# Designing a nanobody against holo-[acyl-carrier-protein] synthase

The target is a bacterial holo-[acyl-carrier-protein] synthase.

Target sequence: MIIGIGTDLCNIDRITTILGKKESGRFIKRLFSCEEIEASSAFSMTKAAFFAKRFAAKEAFVKALGTGFRHSISFQDISISNDSLGAPKVNISGKAALLLEEKKPPRHTLSIHLSLSDDHPWALAFVVIEACPE

Starting nanobody, numbered sequentially along the chain: QVQLVESGGGLVQAGGSLRLSCAASGRTSGVNYFGWFRQAPGKERDIVAAIETSSGKIYYADSVKGRFTISRDNAKNTVYLQMNSLKPEDTAVYYCNALFINYPTNKVPSSWGQGTQVTVSS

Here is the predicted structure of the unmutated complex.
Amino acid sequence: MIIGIGTDLCNIDRITTILGKKESGRFIKRLFSCEEIEASSAFSMTKAAFFAKRFAAKEAFVKALGTGFRHSISFQDISISNDSLGAPKVNISGKAALLLEEKKPPRHTLSIHLSLSDDHPWALAFVVIEACPE
Amino acid sequence: QVQLVESGGGLVQAGGSLRLSCAASGRTSGVNYFGWFRQAPGKERDIVAAIETSSGKIYYADSVKGRFTISRDNAKNTVYLQMNSLKPEDTAVYYCNALFINYPTNKVPSSWGQGTQVTVSS
């Protein structure tokens, strides 16, 4: 059963502006995991879109989880990676993981589904949280 | 495969104290969080407290902060919840939880105890 849905749009040009500032490294480290930052090196010509999609993914996940606990979650609790086929995955830790466990129905396993797209100037993320019986 | 057994529940007067224990057995080395959750009659299951195994970082629900203390004895594979200044609204079945974070992580598996009843009389 679906227990949450979230979507978010992020303007890529705003990320481009942030990346052009002298303090960009501090902003990026606050919003993204070390793994995400390392992965961005493969996208030097499309780095703004890379980060915009992942920012939208984190916002979409928090919306899917619920608004009542939103301000308790750090951006560092949510990390986006890709599998061997390039499909995006949501990795959670900290408060985000605990709030998700609170929301889970008894005797179910949760699955987090993520889709990413961009069409300049917009990056889009769509998250579905699914509970499957064990 | 982790088995969790709670104990220490019971009936107590408001203002009183209880200490819950959760004995963990099986393959505990992969657990990322040990936690306590509770479910009052007719209500959803809520987080109470959790401890991250790698860092020792502790999380509390706002409703119990300052009154409850989670702790862990690694040598005994036991997680504790010291509950002080108990209120009637703390009445619930308390569950021990072990949460696993696997990579890649589209799944979030966990193990639960059977629960222990805590009843706080006014």

All structures and binding effects described here come from computation, not from measurement.

## Contacts across the CDRs

Trial 1 combines G30S and Y33V in the nanobody's CDR1 with N106Q in CDR3, and predicted binding is far weaker than for the starting design. Originally, G30 has no steady contact, Y33 hydrogen-bonds to the backbone of target G94 and packs against target G94 and L98, and N106 pairs backbone to backbone with target I112. The variant has no reliable pose. Valine lacks tyrosine's reach and hydroxyl, making Y33V a plausible cause, but the three mutations cannot be separated here. None is kept.

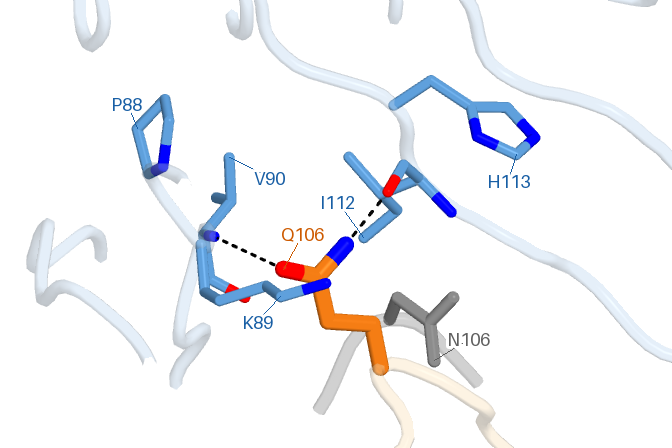
The N106Q site with target K89, V90, I112 and H113, showing the old side chain in gray, the new one in orange and target residues in blue. Here and below, any dashes link polar atoms that lie close in one sampled model; the text counts only contacts that most of the models share.

Trial 2 makes Y103E in CDR3, which is expected to help. The tyrosine lies against target N91, whereas the glutamate residue hydrogen-bonds through its backbone to target K89. Elsewhere, nanobody Y33 stops packing on target G94. A smaller, more polar side chain may suit this polar stretch of strand better than an aromatic ring. The variant becomes the best design so far.

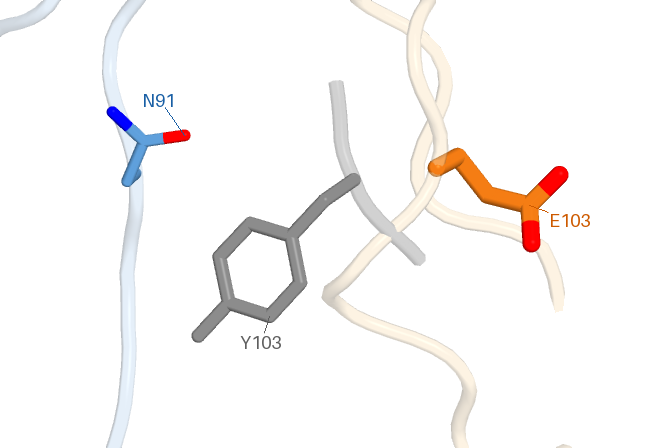
Y103E beside target N91.

Trial 3 introduces Y33D in CDR1, Y59E in CDR2 and I101L in CDR3, and the result is far inferior by the score. In the best design so far, Y33 bonds to the backbone of target G94 and rests on target L98, Y59 covers target G94, K95 and L98, and I101 sits by the target's S93 loop. No dependable pose remains after the mutations. Replacing two rings with carboxylates beside a leucine probably sacrifices nonpolar packing, although no single mutation can be blamed. All three are discarded.

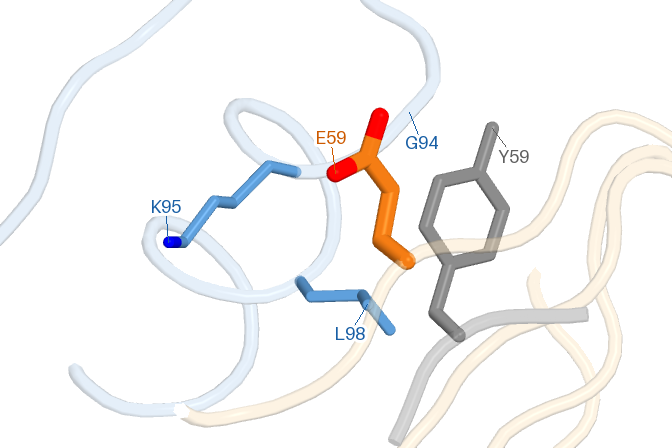
Y59E with target G94, K95 and L98.

## CDR3 along the target's strands

Trial 4 tests P104E, and the variant underperforms in silico. Proline and glutamate both only graze target K89, so the opposite charges form no salt bridge. Nanobody E103 and P109 gain packing on target N91 and T109, respectively, and the V108 backbone bonds to target K104, but N106 loses a hydrogen bond to target H113. Proline may help to hold the loop in shape, and it stays.

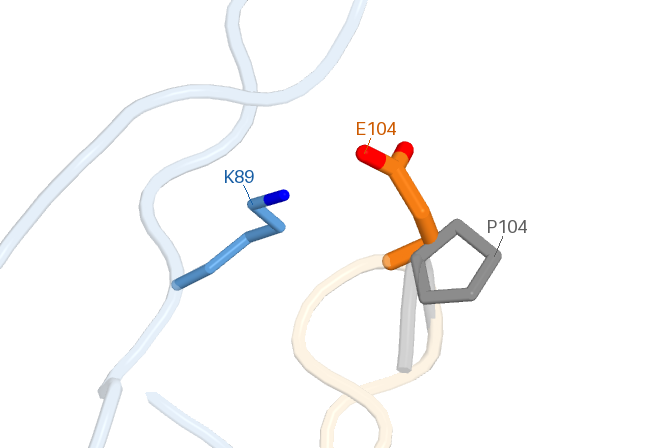
P104E near target K89.

With P109S in trial 5, the nanobody is predicted to bind more tightly. The proline makes only faint contact with target T109, and the serine is similarly distant from target T109 and E134. Nanobody E103 trades its backbone bond to target K89 for packing on N91, and N106 settles against target K89. Hydrogen bonds from nanobody N106 to target H113 and from W112 to target E101 disappear. This mixed exchange does not clearly explain the gain, though serine's freer backbone may let the loop lie more comfortably. P109S joins Y103E in the best design so far.

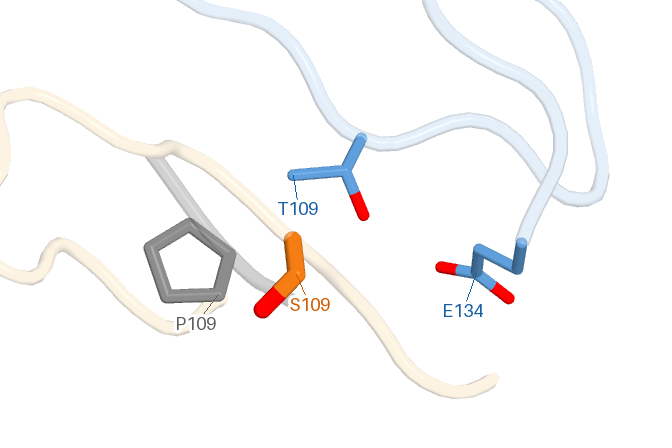
P109S with target T109 and E134.

Trial 6 makes N106Q alone, and predicted binding is essentially unchanged. Both side chains pack on target K89 and hydrogen-bond to the backbone of target V90 and I112, while the main-chain pairing with I112 persists. Glutamine carries the same amide one methylene farther out, and the site appears to accommodate either length. The design retains N106.

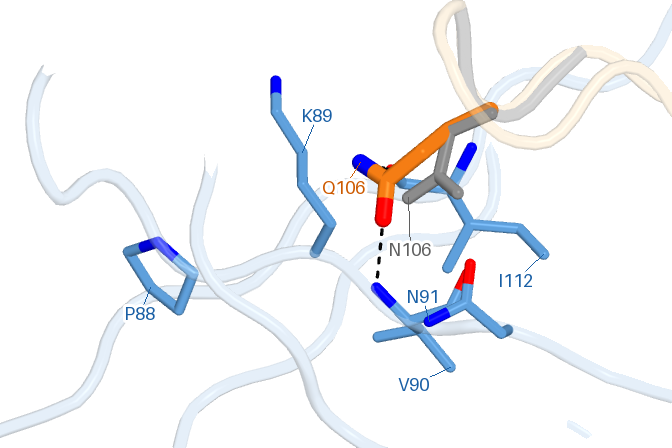
N106Q among target K89, V90, N91 and I112.

In trial 7, S110A is expected to hurt badly. Nanobody S110 hydrogen-bonds to target E101, in the helix, and K104, in the loop that follows. Alanine only brushes these residues and target E134, and renewed packing of nanobody Y33 on target G94 does not compensate. Because the mutation removes just a hydroxyl, those hydrogen bonds are the likely source of the serine's value. S110 is kept.

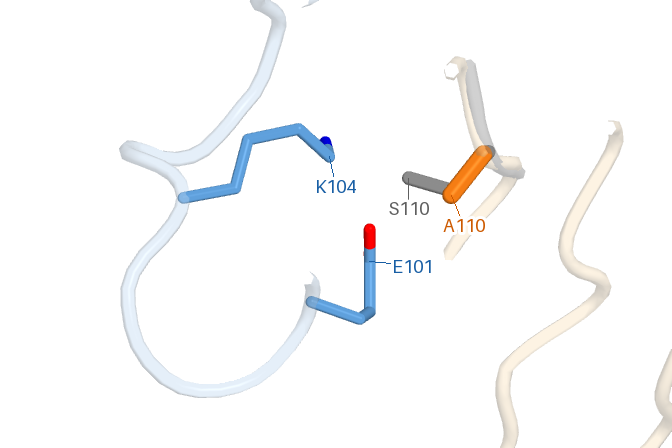
S110A beside target E101 and K104.

Trial 8 substitutes I101F, and predicted binding is weaker. The nanobody's isoleucine is at this stage only loosely in touch with target I92 and A97. Phenylalanine packs against target I92, and nanobody V108 gains contact with target L110. The added contacts do not account for the decline; a rigid ring may fit awkwardly between the target's strand and helix. The isoleucine remains.

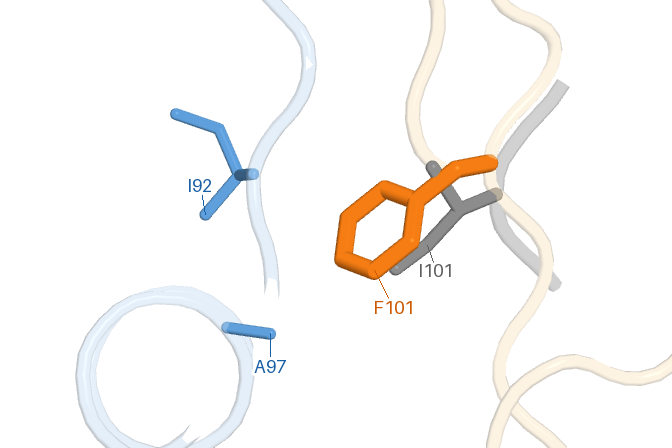
I101F with target I92 and A97.

Trial 9, K107L, leaves the design about level in silico. Lysine and leucine both pack against target T109, which suggests that the hydrocarbon part of the side chain suffices here. Nanobody P104 gains packing on target K89, while N106 loses its own contact with K89 and its hydrogen bonds to target I112. The rearrangement brings no net predicted benefit, and K107 is retained.

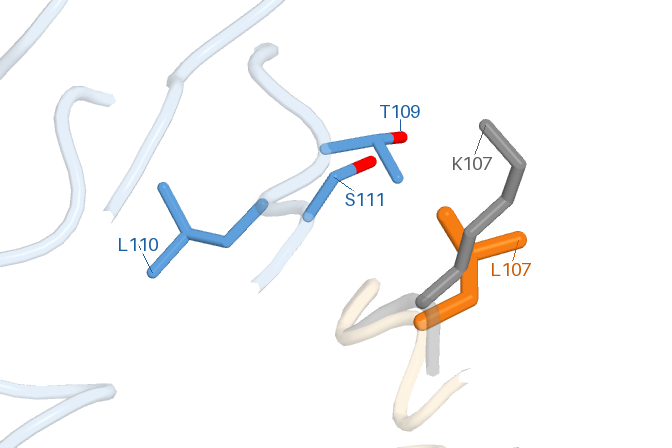
K107L along target T109, L110 and S111.

## The face against the target's helix

Trial 10 places Y59R in CDR2, and the variant is predicted to bind much more weakly. Tyrosine packs on target G94, K95 and L98, while arginine maintains the contacts with G94 and L98 but leaves K95. In CDR3, N106 also loses its packing on target K89 and its backbone pairing with target I112. A flexible, positive side chain is probably a poor replacement for a flat ring next to a lysine. Y59 stays.

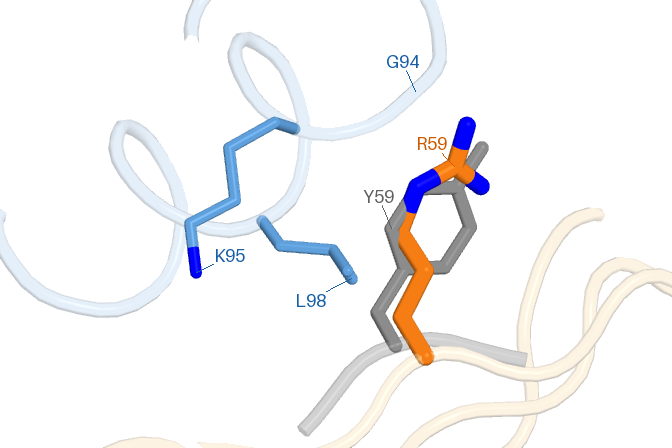
Y59R with target G94, K95 and L98.

Trial 11 combines Y33V, N106Q and the reversion S109P, and it underperforms by a wide margin in silico. Beforehand, Y33 engages target G94 and L98, N106 contacts target K89, V90 and I112, and S109 lies loosely near target T109 and E134. Afterward, the nanobody cannot be placed with confidence. N106Q is neutral alone, and proline at 109 is compatible with a bound pose in earlier designs. Suspicion therefore falls on Y33V, shared with trial 1, although it is not isolated. The combination is dropped.

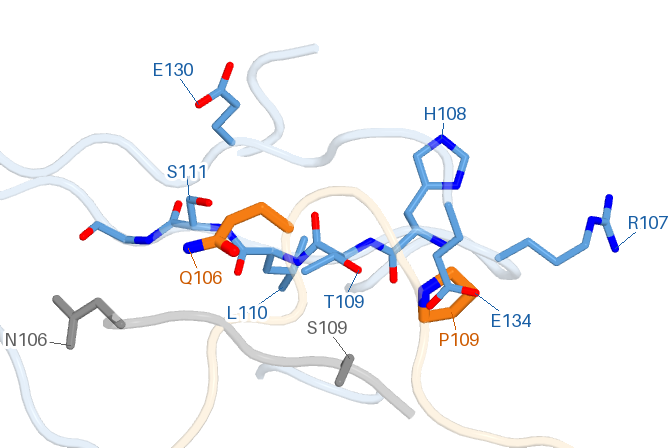
N106Q and S109P, with the variant laid onto the earlier design's pose, near target T109, L110, S111, I112 and E134.

Trial 12 makes L99D in CDR3, and predicted binding is far weaker. The leucine packs against A97 and E101 of the target's helix, whereas the aspartate variant yields no trustworthy pose. Aspartate removes nonpolar surface and would bring a negative charge close to target E101, so both repulsion and the cost of burying a charge are likely. L99 is kept.

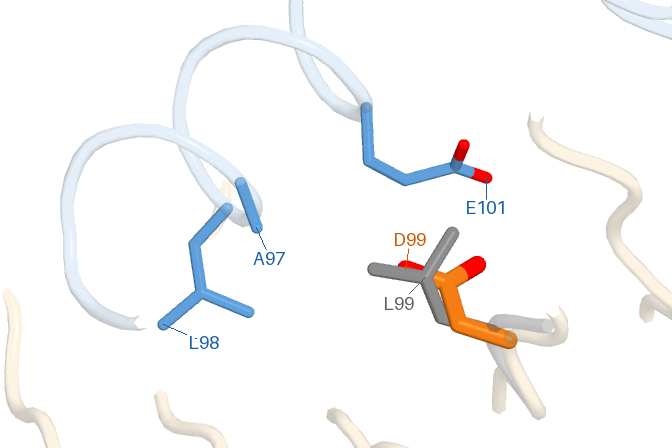
L99D, with the variant laid onto the earlier design's pose, beside target A97, L98 and E101.

## Where the target's strands meet its helix

Trial 13 brings together G30S, E103N and N106Q, and the variant is superior by the score. Position 30 has no steady contact as either glycine or serine. N103 packs on target N91, as E103 does. Q106 adds packing on target V90 and retains the K89 contact, the bond to the V90 backbone and the main-chain pairing with I112, although the side-chain bond to I112 goes. Nanobody Y33 now also reaches target A97, and I101 packs on target I92. The gain may reflect this closer fit, but it cannot be assigned to one mutation. All three enter the best design so far, and their presence here further implicates Y33V in trial 1.

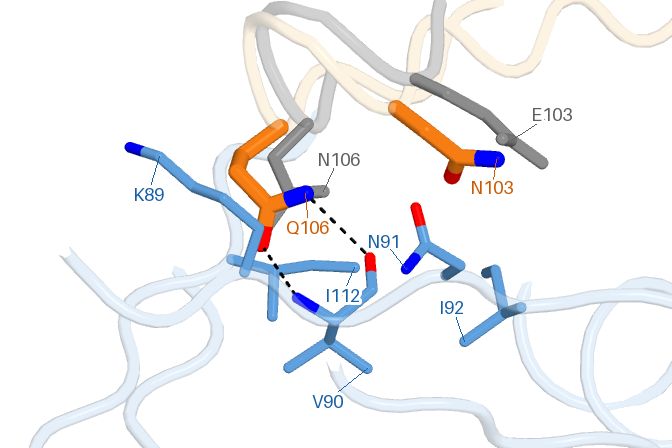
N106Q and E103N with target K89, V90, N91, I92 and I112.

In trial 14, Y33K is expected to hurt severely. The tyrosine hydrogen-bonds to the backbone of target G94 and lies against target A97 and L98; with lysine, no credible pose emerges. Lysine can donate a hydrogen bond, but it offers a charged tip and no broad ring to this nonpolar patch. Valine and aspartate also lack that ring, so this single mutation supports the same reading of the earlier combinations. Y33 remains.

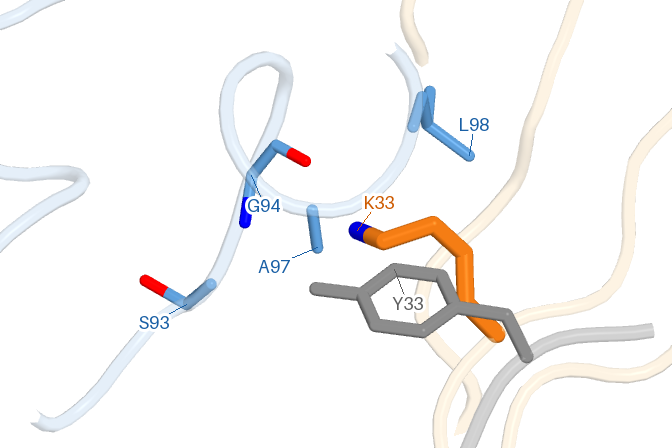
Y33K with target S93, G94, A97 and L98.

Trial 15 tries I101W, and the nanobody is predicted to bind far more weakly. Isoleucine packs on target I92, while tryptophan spreads across target N91, I92 and I112. As with phenylalanine, more contact accompanies a poorer prediction, and the larger ring carries the larger penalty. The site probably has limited room, with extra bulk straining the surrounding loop. I101 is retained.

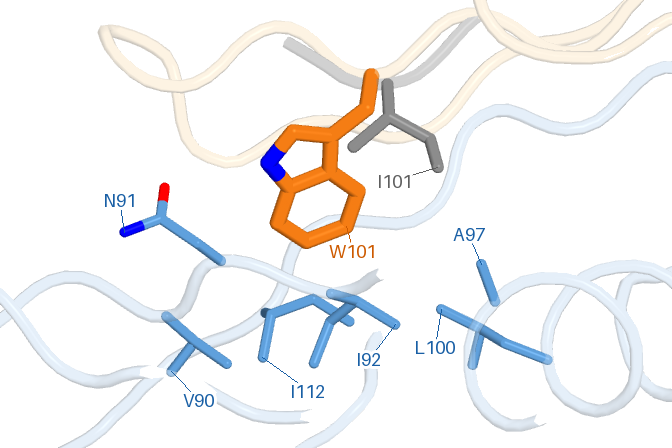
I101W among target N91, I92, A97, L100 and I112.

Trial 16 makes Q106E, with little change in predicted binding. Glutamine packs on target K89 and V90, bonds to the V90 backbone and pairs with the I112 main chain. Glutamate, which has no side-chain hydrogen-bond donor, gives up these contacts and only skims target L110, S111 and I112. Nanobody K107 also loses a bond to target S111. However, nanobody T105 pairs with the backbone of target V90, P104 packs on target K89, and I101 reaches target A97. These shifts may offset the losses. Q106 stays.

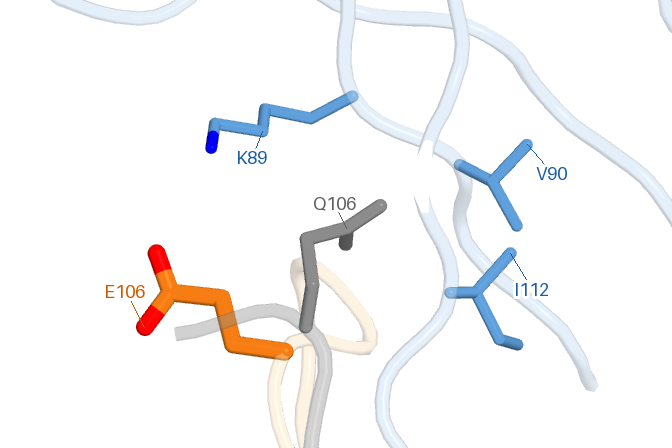
Q106E with target K89, V90 and I112.

## What the target wants from a binder

The best design overall comes from trial 13 and differs from the start by G30S, Y103N, N106Q and P109S. Its modelled interface is confident, and its predicted binding is far stronger than that of the starting nanobody.

Final sequence: QVQLVESGGGLVQAGGSLRLSCAASGRTSSVNYFGWFRQAPGKERDIVAAIETSSGKIYYADSVKGRFTISRDNAKNTVYLQMNSLKPEDTAVYYCNALFINNPTQKVSSSWGQGTQVTVSS

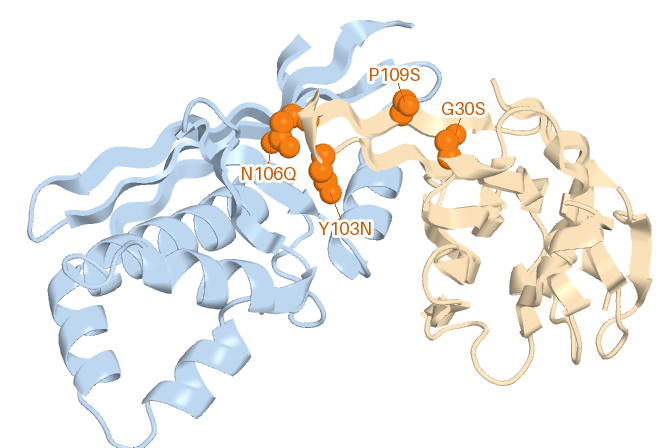
The final complex, with the target in pale blue, the nanobody in pale orange and side chains that differ from the start as orange spheres.

The predictions favor uncharged, well-fitting side chains against the target's helix. Nanobody Y33 and Y59 supply aromatic surfaces around target L98, with Y33 also bonding to the G94 backbone, and L99 supplies aliphatic packing on target A97 and E101. Target E101 also takes hydrogen bonds from nanobody N97 and S110, and the S110 hydroxyl appears especially valuable. Framework residues F37, I47 and W112 pack around target E101 and E102, but their roles are untested.

Along the target's strands, the predictions favor a compact hydrophobic residue such as isoleucine at nanobody position 101, a modest polar one at 103, proline over glutamate at 104, and serine over proline at 109. Nanobody Q106 and V108 pair with the backbone of target I112 and L110, respectively, yet positions 106 and 107 tolerate the substitutions tried. The changes to avoid, by these predictions, are the charged replacements tried at nanobody positions 33, 59 and 99, loss of the hydroxyl at 110, and aromatic bulk at 101.